Substitutions in a minibinder against a bacterial N-acetylmannosaminyltransferase

Target sequence: MADRINICGAGVHPCTMREAVRRIVERAESGGPPVHVVTPNAHHVALLQDLESFREVYRTAWLSLPDGMSLVWASRLLGTPLPEKVSGIDLFQEVCAAAAGTGLRIFLLGGRRGAAEEAVRVMEARHPGLKIAGTHCPPVGFEDDPREAALAIDAVRDAAPHILFVALGAPKQELWMHENGERLGVPVSLGVGATFDFVAGMIRRAPKWMQESGLEWLYRAATEPRRLGKRYLVTTPRFIWLFAKQYVRRGGAVVQY

Starting minibinder sequence: DDDFAAYFAGYSRRTVLRILLREIARIVGGNPRLRREARAFLRRMIRRYRRRARDNGSDDDQALVYWVLEEFLRLLEASQ

Backbone model:
């Protein structure tokens, strides 16, 4: 794998979607030691500035894939271009498509109540031969409740999947994957944010022109203002500031986490 | 916590967002297809927010998002 590109502290692999999917499927088939995949966007870059435990997740990540056009554009301006955006929602769908007919077993953890089950129904209809090992939707705060934490771990372990998708939101999903990876024993785990909700049709994704124009943050803020408005309206300016600092200082010491 | 305030000391949140939106409006407004798409989206969302506010009222978080939508549309149309 080529060295990571440093984007405002986030190390990002310059992989195409096709290469990322191929590597994930091949790793899952090989059954080696557990690895985890991260998909940073501007919000994750902000978290890397603030949380040491989140930095450790990124330091040990097997793949780090750009889940935002802002990262792709920043990489181009820095002279170290990333080939394309590899969003968690697209990656989920492409991995499922590639896994269909292979015998690989997929588990979905998280999402809104009912989202994972509906996402399974949708993906099974699209891809005959897709094997789903199970789903589990833990309650809010489950990681702090010993009984619920054990139930989530047991659900995944009992299913023994090759690929685990974790939709608990950042930073929780990344921290949970990192903390529990060895215990779960799943070859490949990926944090995918709100992906199950999108695939289930419970929330709508930005139109393609907004995705390609780097306006997905505005769409999310506009369509879910109470939940996401402040988050995206704070993190976008912060990312631009961090990028400006890196751009002015290029050729100097820039920390990669 | 205070990192945002430290980076933008002396400026209101709306002032910082307006500066950002002005640049986005310049870029988007320079492409006729993107300009048309952005105008259509902004008008649709603003109508949705006006209807929702009329039926259910609005809180401070929704007001900031609504202001961003209106300000972006204003800046985009001013760039003609």
């Amino acid at each position: 794998m080529a060295d990571r590109i440093n984007i405002c502290g986030a190390g990002v692999h310059p992989c195409t979607m096709r290469e990322a999917v191929r590597r994930i499927v091949e790793r899952a088939e090989s059954g080696g030691p557990p690895v985890h995949v991260v998909t940073p966007n501007a919000h994750h870059v902000a978290l890397l500035q603030d949380l040491e435990s989140f930095r450790e997740v990124y330091r040990t990540a097997w793949l780090s894939l750009p889940d935002g056009m802002s990262l792709v554009w920043a990489s181009r301006l820095l002279g170290t271009p990333l080939p394309e955006k590899v969003s968690g929602i697209d990656l989920f769908q492409e991995v499922c498509a590639a896994a269909a007919g292979t015998g690989l077993r997929i588990f979905l953890l998280g999402g809104r109540r009912g989202a994972a089950e509906e996402a399974v129904r949708v993906m099974e209809a699209r891809h005959p031969g897709l094997k789903i090992a199970g789903t589990h939707c833990p309650p809010v705060g489950f990681e702090d409740d010993p009984r619920e934490a054990a139930l989530a771990i047991d659900a995944v372990r009992d299913a023994a999947p090759h690929i685990l998708f974790v939709a608990l939101g950042a930073p929780k999903q990344e921290l949970w994957m990192h903390e529990n990876g060895e215990r779960l024993g799943v070859p490949v785990s990926l944090g995918v944010g709100a992906t199950f909700d999108f695939v289930a049709g419970m929330i709508r994704r930005a139109p393609k022109w907004m995705q390609e124009s780097g306006l997905e943050w505005l769409y999310r803020a506009a369509t879910e203002p109470r939940r996401l408005g402040k988050r995206y309206l704070v993190t976008t300016p912060r990312f631009i500031w961090l990028f400006a600092k890196q751009y002015v200082r290029r050729g100097g010491a820039v920390v990669q986490y | 916590d205070d990192d945002f305030a430290a980076y933008f000391a002396g400026y209101s949140r709306r002032t910082v967002l307006r500066i950002l939106l002005r640049e986005i409006a310049r870029i988007v407004g320079g492409n006729p297809r993107l300009r048309r798409e952005a105008r259509a989206f902004l008008r649709r969302m603003i109508r949705r927010y006006r209807r929702r506010a009329r039926d259910n009222g609005s809180d401070d978080d929704q007001a900031l998002v609504y202001w961003v939508l209106e300000e972006f549309l204003r800046l985009l149309e001013a760039s003609q």

Every structure and every statement about binding here came from computation, and none from experimental measurement.

1. F41H, in the binder's third helix, was predicted to weaken binding relative to the starting design. The phenylalanine had rested against target W209, M210 and Y219. The variant could not be placed on the target with confidence, so the histidine's contacts were unknown, but a smaller, more polar ring was probably a poor match for these aromatic and sulfur-bearing side chains. F41 was kept.

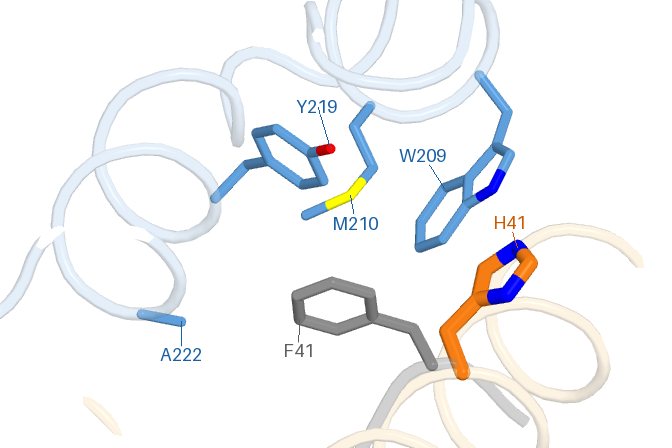
F41H near target W209, M210, Y219 and A222, with the variant laid onto the earlier pose and the old side chain gray, the new one orange and target residues blue. Here and below, any dashes link polar atoms that lie close in one sampled model; the description keeps to bonds found in a majority of the models.

2. D3V, in the loop at the binder's N terminus, left predicted affinity about the same. The aspartate had made no consistent contact with the target, so removing its charge may have cost little. The variant's binding position was uncertain, however, and nothing could be said about what the valine touched. The starting design remained the best design so far.

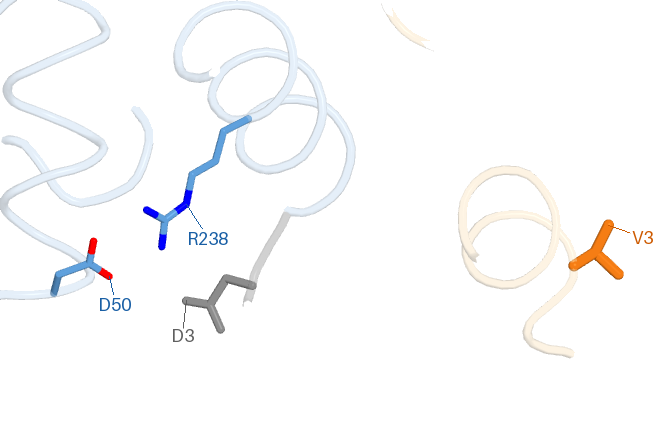
D3V near target D50 and R238, with the variant laid onto the earlier pose.

3. With Y7V, in the first helix, no clear change in affinity was expected. The tyrosine had lain against target W241, and a short valine would ordinarily offer a tryptophan less surface. Because the variant had no reliable modelled position, this was only weak evidence that the ring was dispensable. Y7 stayed.

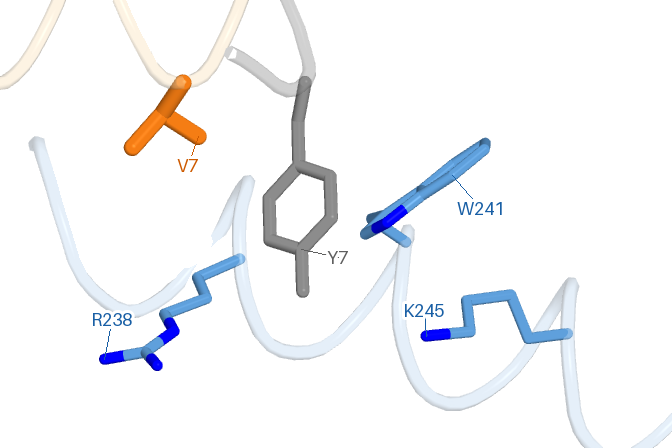
Y7V near target R238, W241 and K245, with the variant laid onto the earlier pose.

4. L34V, in the third helix, was predicted to strengthen binding. Both leucine and valine touched target W209, and elsewhere binder L20 gained a contact with target T236. The shorter side chain may have kept a nonpolar surface against the tryptophan while letting the binder settle a little differently. This variant became the best design so far.

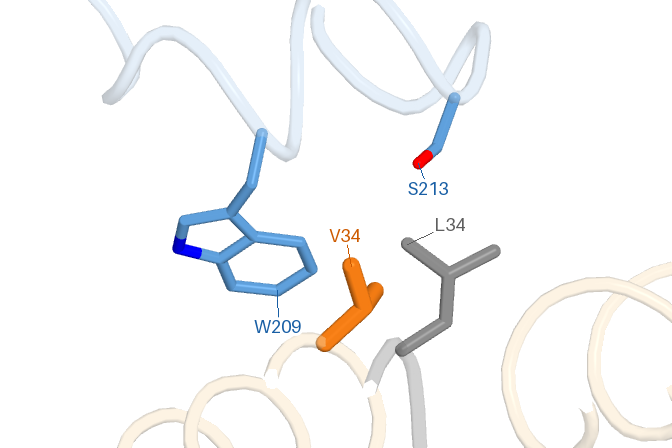
L34V beside target W209 and S213.

5. The variant carrying R13H, in the second helix, scored about level with the best design so far. The arginine had only grazed target V234, whereas the histidine sat against it. Meanwhile, binder F41 lost a contact with target A222. The gain and the loss may have offset each other, and the substitution was dropped.

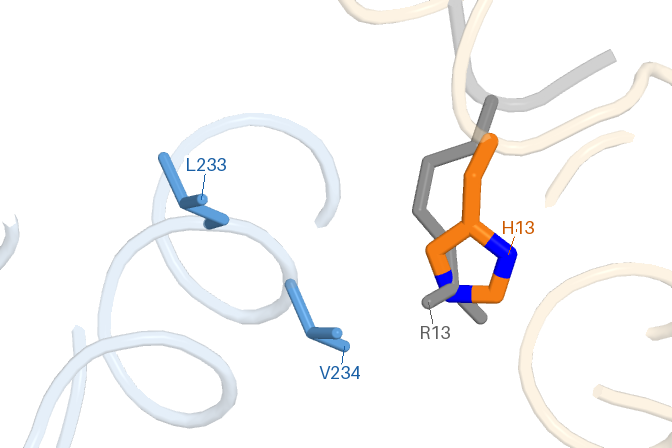
R13H beside target L233 and V234.

6. Predicted affinity increased with E37K, a charge reversal in the third helix. The lysine leaned on target W209, as the glutamate had, and binder V28 picked up a contact with target L215. Lysine can lay its hydrocarbon stem along a tryptophan, and its positive charge can interact favorably with the ring face. Either might have helped, although the contacts did not establish the cause. K37 was carried forward alongside V34.

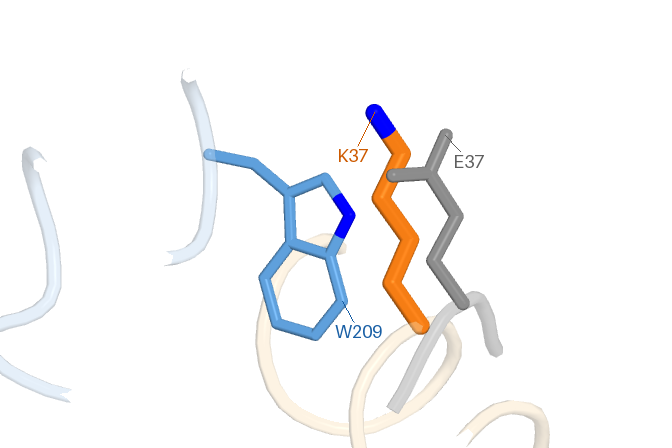
E37K beside target W209.

7. D61F and Q62D, made together in the fourth helix, were expected to reduce affinity. Binder F61 still touched target K230 but could not form the aspartate's salt bridge, while D62 replaced the glutamine's packing against target R226 with a salt bridge. Binder F4 gained target W241, and binder V65 lost target P225. A bulky ring beside the lysine or a shorter side chain beside the arginine could have disturbed the fit, but the two effects could not be separated. Neither substitution was kept.

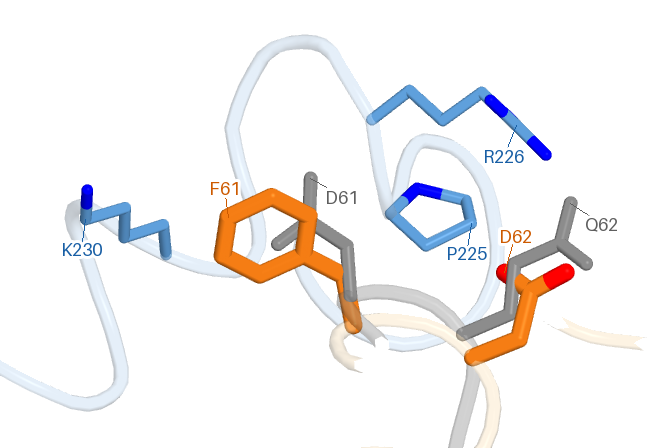
D61F and Q62D near target P225, R226 and K230.

8. F8E, in the first helix, made little difference to predicted binding. The phenylalanine had contacted target P237, R238 and W241, whereas the glutamate only brushed R238. Binder F4 gained a contact with that arginine and perhaps compensated in part, but the contacts did not fully explain why losing the ring cost so little. F8 was retained.

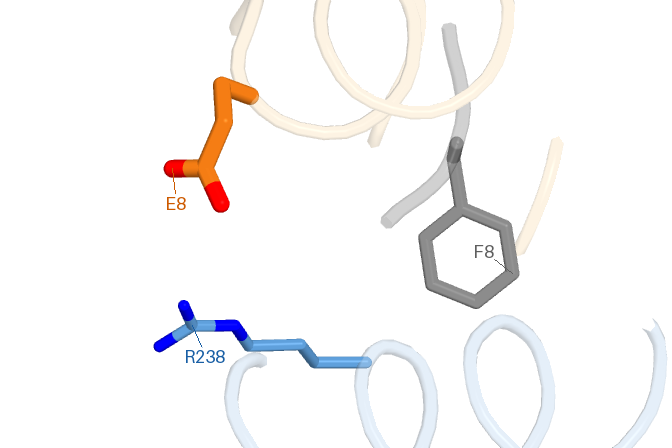
F8E beside target R238, with the old binder laid onto the new pose.

9. A variant combining F4Y in the first helix with D61N in the fourth scored above the best design so far. The phenylalanine had touched target V234 and P237, while the tyrosine lay against P237, R238 and W241. Binder N61 gave up the salt bridge to target K230 and only skimmed P225, R226 and K230. Nearby in sequence to the new tyrosine, binder D2 gained a salt bridge to target R238 and contacts with Q49 and L242. Closer engagement of the N terminus may have outweighed the lost charge pair, though neither substitution could be credited alone. Both were carried forward.

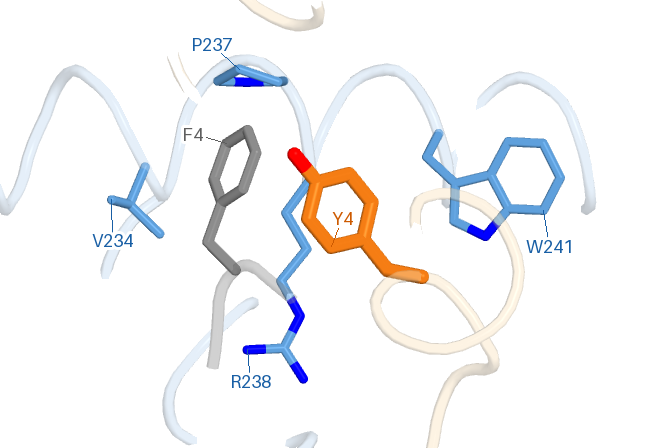
F4Y near target V234, P237, R238 and W241, with the old binder laid onto the new pose.

10. Predicted affinity decreased when N61S and L69F were introduced into the fourth helix. The serine, like the asparagine, made only glancing contacts, and these no longer included target R226. The phenylalanine pressed against target L218 and A222, which the leucine had scarcely reached. Binder L42 also gained L218, but binder F41 lost target W209. The larger ring may have displaced existing packing, although the serine could have contributed too. Both were discarded.

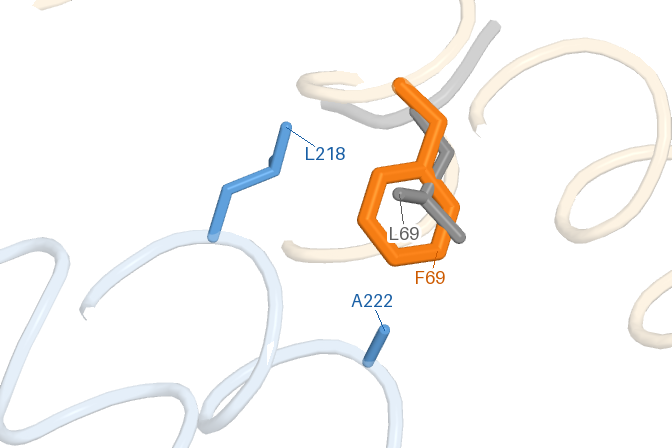
L69F beside target L218 and A222.

11. Y4H in the first helix, paired with F41P in the third, was predicted to weaken binding greatly. The tyrosine had covered target P237, R238 and W241, and the phenylalanine had reached W209, M210, L218, Y219 and A222. No dependable arrangement of the new complex emerged. Proline lacks the backbone hydrogen-bond donor a helix needs, so it could have distorted the helix as well as removing the ring. That reading agreed with the decline after F41H, but the share due to Y4H was unknown. Y4 and F41 remained.

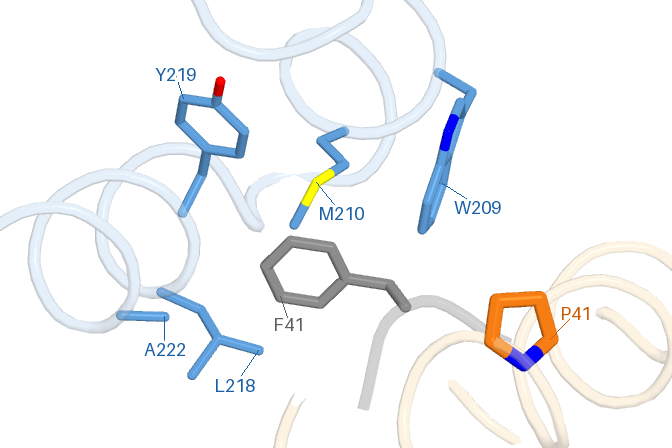
F41P near target W209, M210, L218, Y219 and A222, with the variant laid onto the earlier pose.

12. Together, A38L in the third helix and Q62E in the fourth were expected to enhance affinity. The leucine kept the alanine's contact with target W209 and extended to L215, adding hydrophobic coverage. The glutamate preserved the glutamine's contacts with target P225 and R226 while turning a hydrogen bond to R226 into a salt bridge. Unlike the shorter aspartate in variant 7, it provided both charge pairing and packing. Either substitution could have driven the gain, and the pair entered the best design so far.

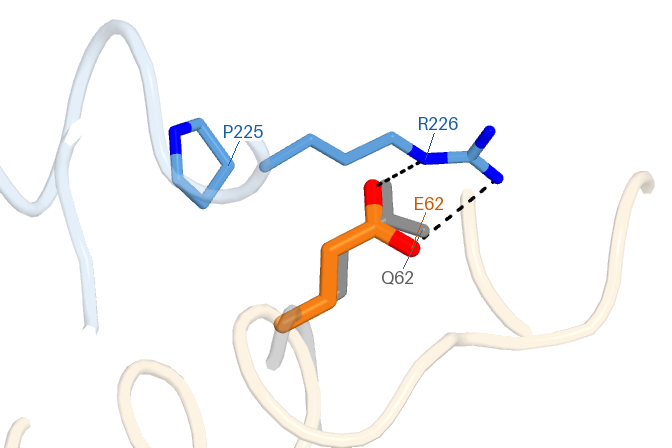
Q62E beside target P225 and R226.

13. D59S, in the loop before the fourth helix, had no clear effect on predicted affinity. The aspartate had rested against target R226, which the serine touched only lightly. With binder E62 already paired to that arginine, another acidic neighbor may have mattered little. The substitution was not adopted.

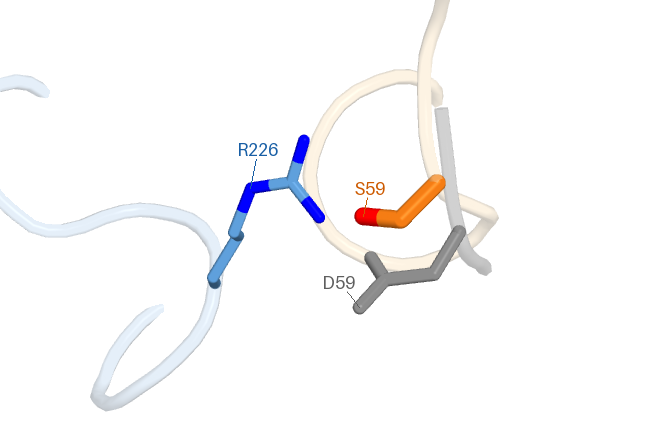
D59S beside target R226.

14. Predicted affinity increased greatly with D1S at the N terminus and L20A in the second helix. Position 1 exchanged a salt bridge to target R55 for a backbone hydrogen bond to target Y257, and binder D2 gained a backbone hydrogen bond to target Q49. The alanine kept the leucine's contact with target P237 but lost I240, which binder I24 now reached. A smaller residue may have let the helix nestle closer, or the terminus may have found a better position, and this variant could not distinguish the two. Both substitutions were kept.

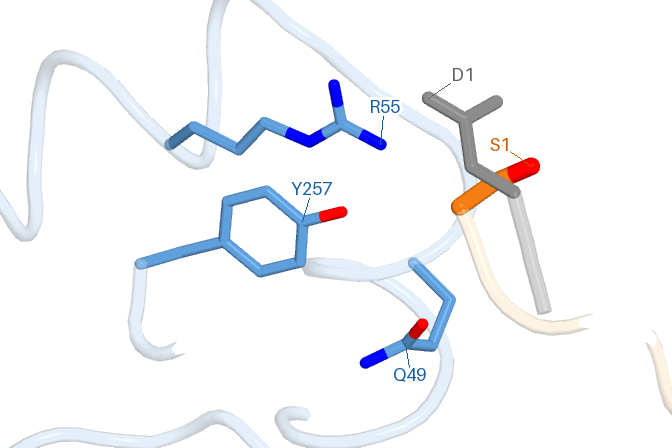
D1S near target Q49, R55 and Y257.

15. A6R in the first helix and R13Q in the second gave a variant that scored about the same as the best design so far. Neither residue at position 6 made lasting contact with the target. Binder R13 had sat close to the like charge of target K230, while the neutral glutamine just grazed V234. Any relief from repulsion may have been small, or balanced by binder V65 losing its contact with target G229. Neither substitution was retained.

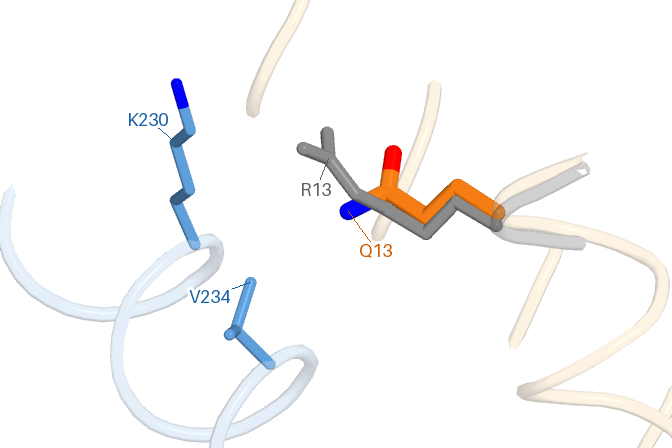
R13Q near target K230 and V234.

16. Combining R13Q with S58L, in the loop before the fourth helix, also left predicted binding essentially unchanged. Neither serine nor leucine at position 58 engaged the target consistently. The glutamine again removed the positive charge near target K230 and lightly touched V234, and binder V65 again lost target G229. Along with R13H, this suggested that position 13 tolerated different polar side chains without much benefit. The pair was set aside.

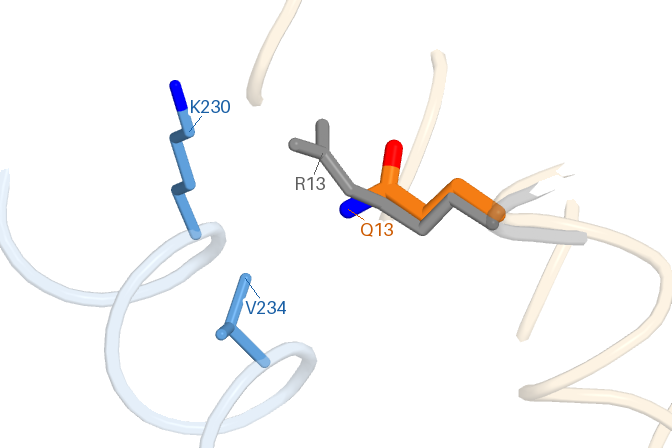
R13Q beside target K230 and V234.

The best design overall was variant 14, which carried D1S, F4Y, L20A, L34V, E37K, A38L, D61N and Q62E. It was predicted to bind far more strongly than the starting design, and its interface was modelled with confidence.

Final minibinder sequence: SDDYAAYFAGYSRRTVLRIALREIARIVGGNPRVRRKLRAFLRRMIRRYRRRARDNGSDDNEALVYWVLEEFLRLLEASQ

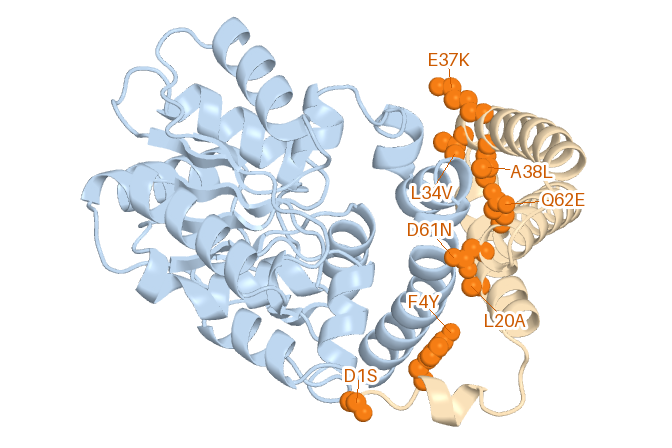
The final complex, with the target pale blue, the binder pale orange and side chains that differ from the start shown as orange spheres.

Against this target, the predictions favored broad hydrophobic coverage of its helices. Binder F41 was central, spanning target W209, M210, L218, Y219 and A222, with V34, K37 and L38 also gathered around W209. Valine at 34 and lysine at 37 were the only gains traced to single substitutions. Nonpolar binder residues at 16, 17, 24, 28, 45, 64, 65, 68 and 72 completed the surface, though they were never varied. The best design had a small alanine at 20 against target P237 and a tyrosine at 4 across P237, R238 and W241, each introduced as half of a pair.

Around this surface, the predictions favored acidic side chains within reach of the target's basic ones: binder E62 with R226, D2 with R238 and, in the final model, D3 with K245. Yet salt bridges alone were a poor guide, since variants that lost them at binder positions 1 and 61 scored higher. Those positions ended up small and neutral, with S1 hydrogen-bonding through backbone to target Y257 and N61 to the backbone of target R226.

The predictions argued most clearly against losing phenylalanine at binder position 41, and more tentatively against bulky rings at 61 and 69 or a short aspartate at 62, which were tried only in pairs. The substitutions tried at binder positions 3, 6, 7, 8, 13, 58 and 59 offered no clear predicted gain.